The target is a DUF192 domain-containing protein from Megasphaera, possibly just one domain of the full protein. Its site combines short strands with neighbouring loops, offering exposed backbone, aromatic side chains and several charges. The binder is an 89-residue minibinder.

Target sequence: MKQICAVHAAGKPEVRLYVADSFWERLRGLLGTRQLPARTGLLLKHCNSIHMFFMHYGIDVVYVDKHFRIVKLVQNLRPWQISGCLKAVHTIEVPVGTIAAMGWKLQEPLFL

Starting binder: QLAALLRLLVEIHRRIRRKAREEGNEDDFTFDFQPEEEEADEEDREIIALGRELLRRVARGGRRPYVRFFRAFRGFGNPEAIEEFLEAQ

Predicted structure:
Amino acid sequence: MKQICAVHAAGKPEVRLYVADSFWERLRGLLGTRQLPARTGLLLKHCNSIHMFFMHYGIDVVYVDKHFRIVKLVQNLRPWQISGCLKAVHTIEVPVGTIAAMGWKLQEPLFL
Amino acid sequence: QLAALLRLLVEIHRRIRRKAREEGNEDDFTFDFQPEEEEADEEDREIIALGRELLRRVARGGRRPYVRFFRAFRGFGNPEAIEEFLEAQ
């Protein structure tokens, strides 16, 4: 991972994101098999669909448009599922429970 | 043969998007390859069969690098981006 950024909704805590913008950065960003710590996640830039093949744990997924406004929220996307949102420009992966803990809602902007 | 596995993933994605479009949900889809009930419709069964083919090909020869690759490569964007990568190879 070459970059880290932070995002937050107005009046809510920050979540730190490892940034993956290229095919190879996506490949390198999760070479470990362990779940990320709380309030940490992965930003998959220019990505609107994900798969969970061969995973051992679920994740929360946040789909955002080009202005980082939330257009889809998925809590506990489980192993062996596929999810996508064609209106999204970027995908944010966070630990299960993050969406509820942060109180993120559809149409909220996430500030960088 | 990573390219063949990625092409299979693209085909799986294409079929899921088509099914979602037919159901009026083209902008927002989720598909489960391990449904609790085996009485999924024929299209679901076809898609699940492709997922099983992907699993079989990844497991053939006992190759852990392919398993680790798919765990790391979860964001496949749209199929055009994957096909563009494959053409560059």

All structures and effects described here are model predictions, with no experimental test behind them. Each step edits the binder and compares it with the parent, the best design up to that point.

## Step 1: F31L+G75E

Binder F31 pairs its backbone with target I82, and the backbone of G75 hydrogen-bonds to target R26. The pair underperforms in silico. Leucine keeps the pairing and E75 gains a salt bridge to target R26, but binder L9 loses target F53 and binder D28 loses its salt bridge to target K72. These distant losses may outweigh the gain.

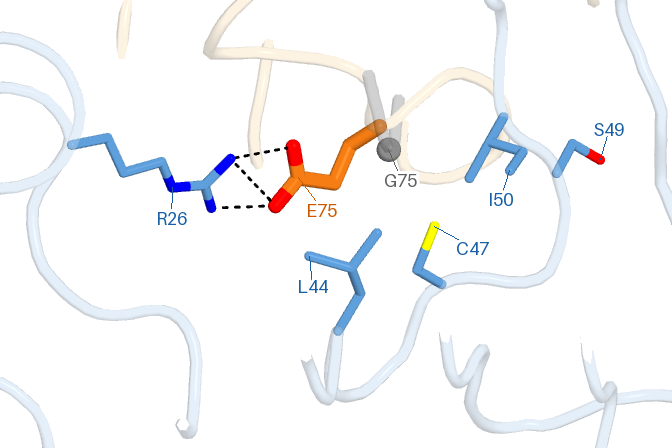
G75E near target R26, L44 and C47, with the old side chain gray, the new one orange and target residues blue. Throughout, dashed lines are the polar contacts of just the one model drawn; the discussion ignores those that don't recur across predictions.

## Step 2: F31L+F33W

F31L recurs, now with an edit to binder F33, which touches target F53, W80 and I82 and bonds to the W80 backbone. Predicted affinity is lower. Tryptophan loses that bond and the I82 contact, perhaps because it is too bulky. Since F31L appears in both steps, it could also be responsible.

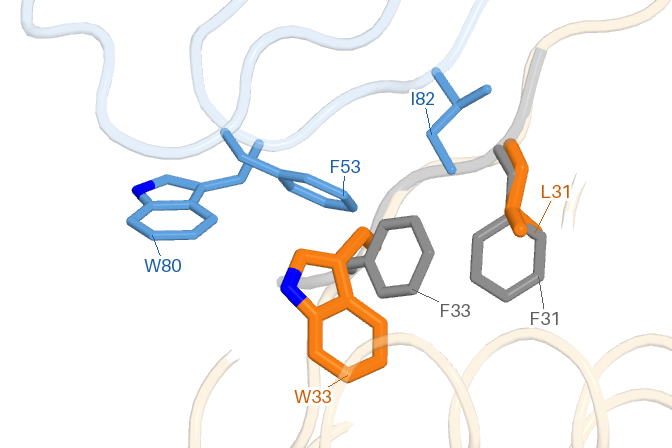
F33W and F31L with target F53, W80 and I82.

## Step 3: F73L+F85E

Binder F73 lies against target F23 and R26, and binder F85 against target F23 and W24. The edits are predicted to be harmless. Both replacements still reach target F23, and L73 keeps a backbone bond to target H51, so neither aromatic ring seems essential.

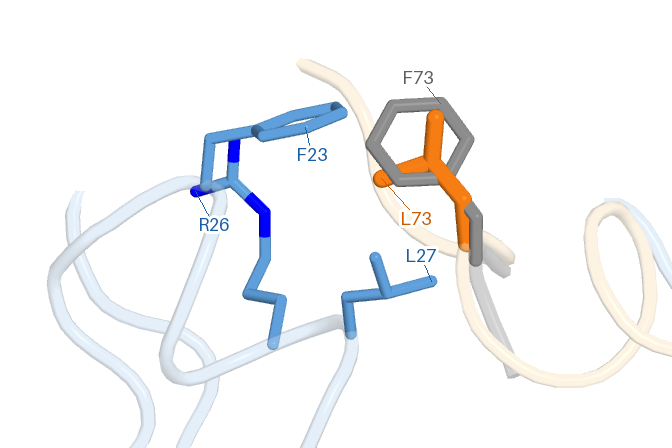
F73L beside target F23, R26 and L27.

## Step 4: L9W+F69Y

Binder L9 touches target H51 and F53, while F69 touches target F23 and L27. This combination is predicted to be harmful. W9 trades target F53 for I82, Y69 moves to target W24, and binder F33 loses side-chain contact with target W80. The larger residues may disturb a close fit.

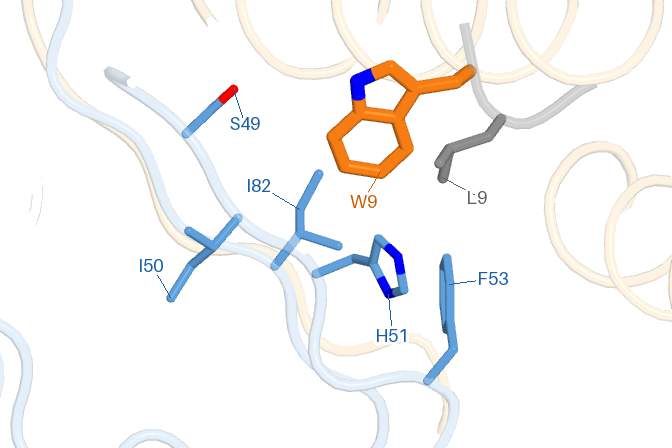
L9W among target H51, F53 and I82.

## Step 5: F70H+G75A

Binder F70 rests against target H51 and F54, and G75 bonds to target R26. The variant underperforms its parent in silico. The binder settles differently, with H70 only grazing target W24 and L27, and A75 making no lasting contact. Lost hydrophobic packing or lost glycine flexibility could explain this, as both variants replacing G75 fare worse.

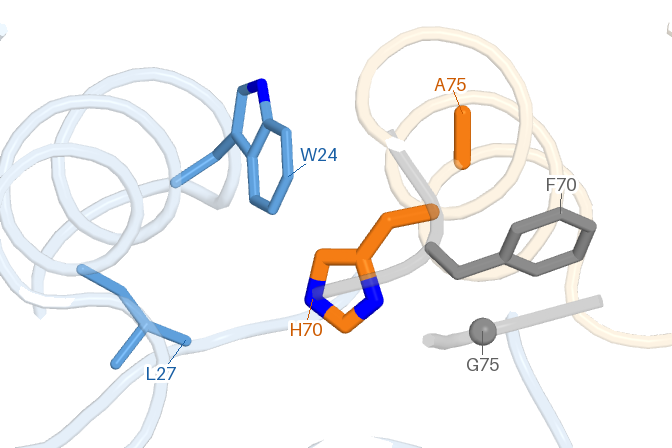
F70H and G75A near target W24 and L27, with the old binder overlaid on the new pose.

## Step 6: T30I

Binder T30, in the strand, only brushes target K72, L77, I82 and S83. The edit is predicted to be helpful and is carried forward. Isoleucine sits against target Q81 and S83, and binder E26 takes over a backbone bond to target L86 from D27. Isoleucine suits strands as threonine does, and its extra nonpolar surface probably fills the space better.

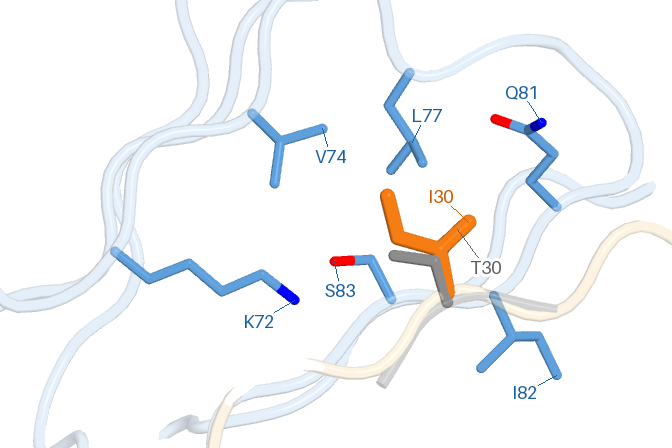
T30I with target L77, Q81, I82 and S83.

## Step 7: D32T+F70R

Binder D32 hydrogen-bonds to target Q81, and F70 contacts target H51 and F54. Predicted affinity is much lower. Threonine keeps the Q81 bond, but R70 loses target H51, the binder repositions, and its V67 and R71 stop packing against target F54. Together with step 5, this suggests that position 70 needs a hydrophobic ring, though neither step isolates it.

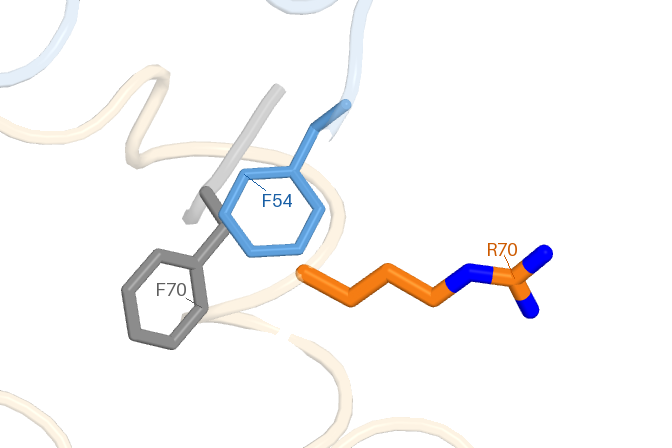
F70R beside target F54, with the old binder overlaid on the new pose.

## Step 8: R45Q+V67R

Binder R45 has no persistent contact with the target, while V67 touches target F54. Predicted affinity is essentially unchanged, and the parent stays. Q45 likewise stays clear, and R67 still reaches target F54, probably through the nonpolar stem of its side chain.

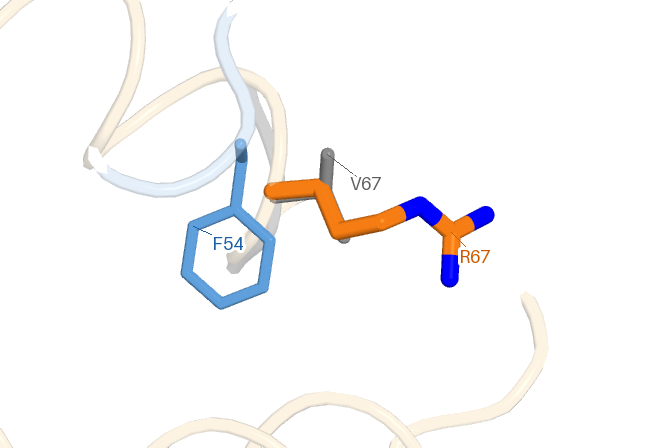
V67R next to target F54.

## Step 9: D27Y+R71Y

Binder D27 bonds to the backbone of target K87. Binder R71 hydrogen-bonds to the target's F54 backbone and H56, and touches M55. The double edit is predicted to be harmful. Y71 contacts target L31 and F54 but loses arginine's hydrogen bonds, while Y27 replaces E26 in bonding to target L86. The lost polar contacts are a plausible cause.

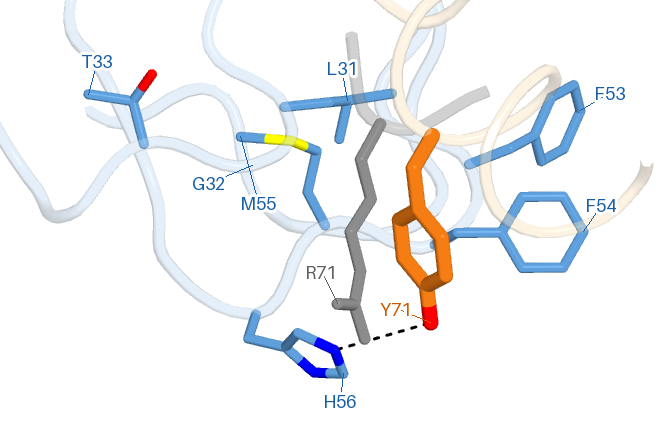
R71Y near target L31, F54, M55 and H56.

## Step 10: R17I+L55E

Binder R17 touches target L86, and binder L55 touches target F54 and W80. The pair outperforms in silico and becomes the parent. I17 keeps its contact, E55 retains only target W80, and binder D27 gains a bond to the target L86 backbone. Isoleucine may be a better partner for a leucine than charged arginine is, but the edits cannot be separated.

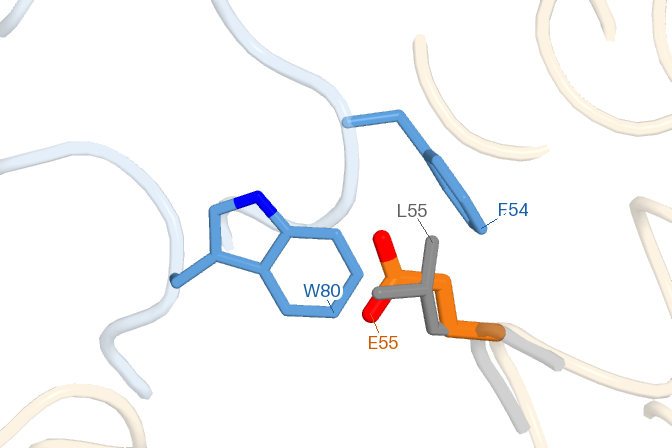
L55E with target F54 and W80.

## Step 11: D28N+F76V

Binder D28 forms a salt bridge with target K72. Binder F76 pairs with the backbone of target S49 and touches S49, I50 and H51. Predicted affinity is higher, so both edits are kept. N28 hydrogen-bonds to target K72, while valine preserves the S49 and I50 contacts. Valine gives up target H51, whose new hydrogen bond with the binder's F70 backbone hints that the smaller residue allows a closer fit.

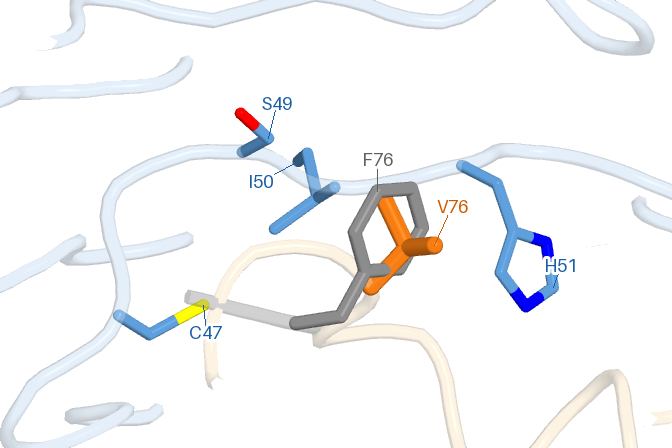
F76V against target S49, I50 and H51.

## Step 12: L54P

Binder L54, in the second helix, lies against target F53. The edit is predicted to be very harmful. Proline touches target F54 instead, and binder L9 loses both target H51 and F53. Proline cannot donate a helical hydrogen bond, so it probably distorts the helix and displaces its neighbours.

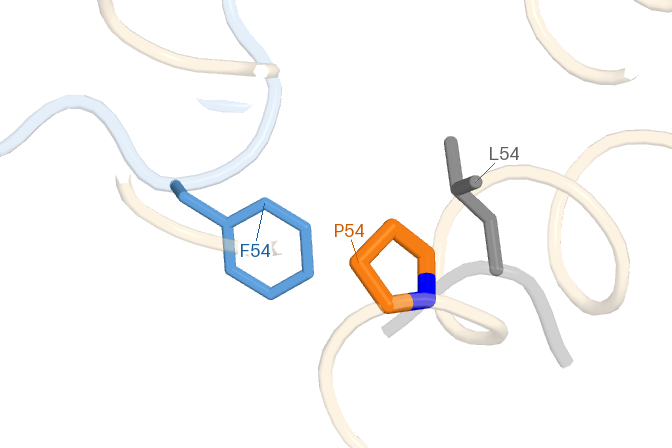
L54P near target F54, with the old binder overlaid on the new pose.

## Step 13: F33I+N78Q

Binder F33 contacts target F53, W80 and I82, and N78 bonds to the backbone of target K45 and H46. The variant performs about like the parent in silico and is not kept. I33 retains target F53 and the W80 backbone bond, while Q78 retains the target K45 bond. Unlike tryptophan in step 2, isoleucine preserves the backbone pairing, which may matter more than the ring.

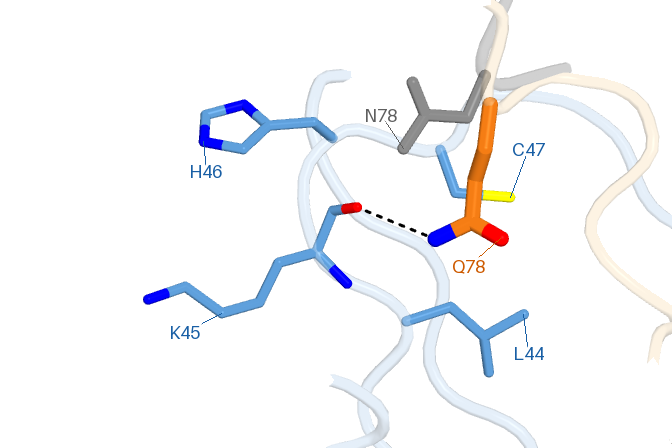
N78Q beside target K45, H46 and C47.

## Step 14: F29Q

Binder F29 lies across target S83, G84 and L86, with backbone bonds to target K72 and G84. Predicted affinity is far lower. Glutamine keeps those bonds but loses the S83 and L86 contacts, and binder E26 and D27 lose their bonds to the target's L86–K87 backbone. The ring probably covers this flat patch and steadies the preceding binder loop.

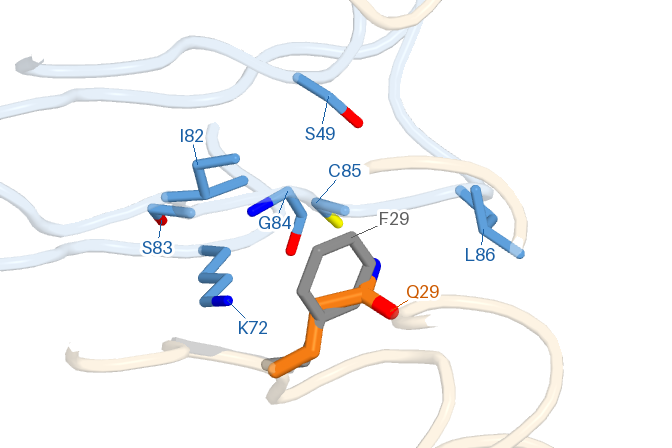
F29Q with target K72, S83, G84 and L86.

## Step 15: V58I+V76S

Binder V58 touches target F54, and V76 touches target S49 and I50 while pairing with the S49 backbone. The variant underperforms by a wide margin in silico. I58 keeps its contact, but serine loses the pairing and merely skims target H51, and binder G77 loses its bond to target N48. Position 76 seems to need a hydrophobic side chain, although V58I may contribute.

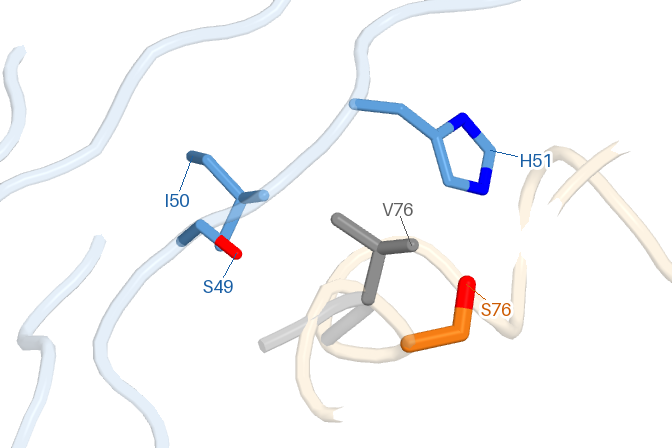
V76S near target S49, I50 and H51.

## Step 16: E55M+R68K

Binder E55 touches target W80, while R68 makes no regular target contact. These edits are predicted to be harmless, without displacing the parent. Methionine adds contact with target F53, and K68 remains uninvolved. Position 55 appears to accept charged and nonpolar residues alike.

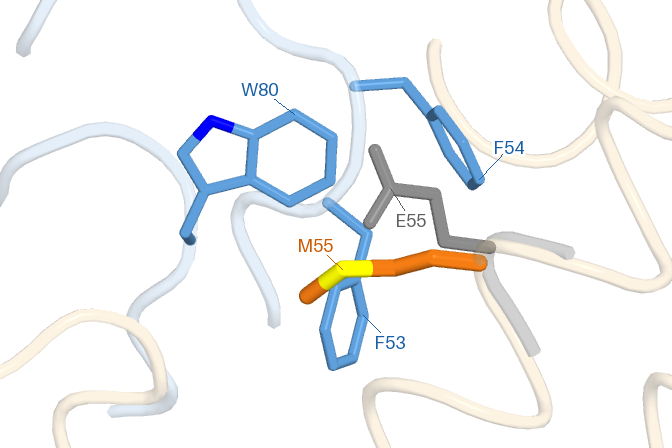
E55M with target F53, F54 and W80.

## Step 17: V67W+N78W

Binder V67 touches target F54, and N78 hydrogen-bonds to the backbone of target K45 and H46. Predicted affinity is lower. W67 still meets target F54. W78 spreads over target R26, L44, H46 and C47 but loses asparagine's bonds, and binder G77 loses its bond to target N48. Added surface may not compensate for these hydrogen bonds.

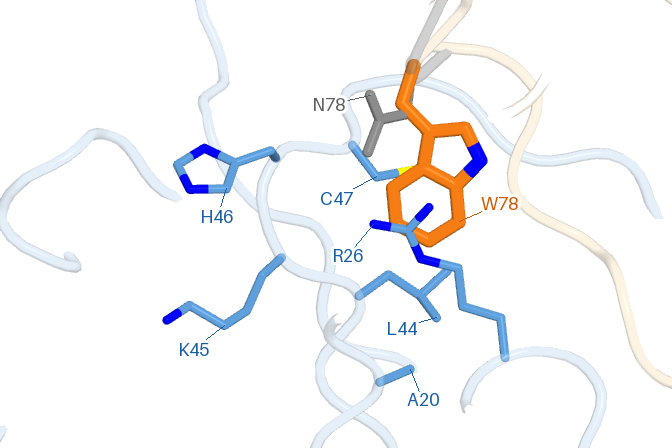
N78W among target R26, L44, H46 and C47.

## The resulting design

The best design is the parent from step 11, carrying R17I+D28N+T30I+L55E+F76V. It far outperforms the starting binder in silico, and its interface is predicted with confidence.

Final binder: QLAALLRLLVEIHRRIIRKAREEGNEDNFIFDFQPEEEEADEEDREIIALGRELERRVARGGRRPYVRFFRAFRGVGNPEAIEEFLEAQ

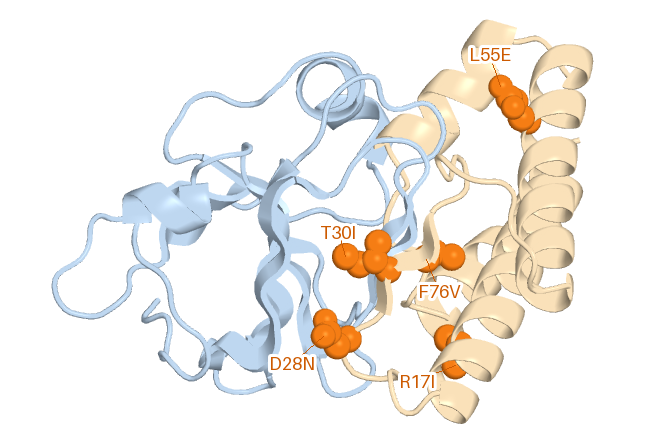
The final complex, with the target pale blue, the binder pale orange and side chains that differ from the start as orange spheres.

## What this target wants

The predictions favor a binder that pairs with two stretches of target backbone. Binder residues 26–33 follow the target's W80–K87 segment, where the single edits support phenylalanine at 29 and isoleucine at 30. Binder position 33 accepts phenylalanine or isoleucine, and asparagine at 28 is sufficient for target K72.

Binder residues 73–78 follow the target's K45–H51 segment. Here the predictions favor glycine at 75, a compact hydrophobic residue at 76 and an amide at 78. Around target H51, F53 and F54, they favor keeping binder L9, L54 and F70, with R71 supplying hydrogen bonds. These preferences rest largely on paired edits and are less certain. Binder positions 55, 67, 73 and 85 tolerate the side-chain changes of steps 3, 8 and 16.

The models argue against proline at binder position 54, polar residues at 29, 70 or 76, and tryptophan at 9, 33 or 78. Extra contacts are not expected to help when they cost backbone hydrogen bonds or established packing.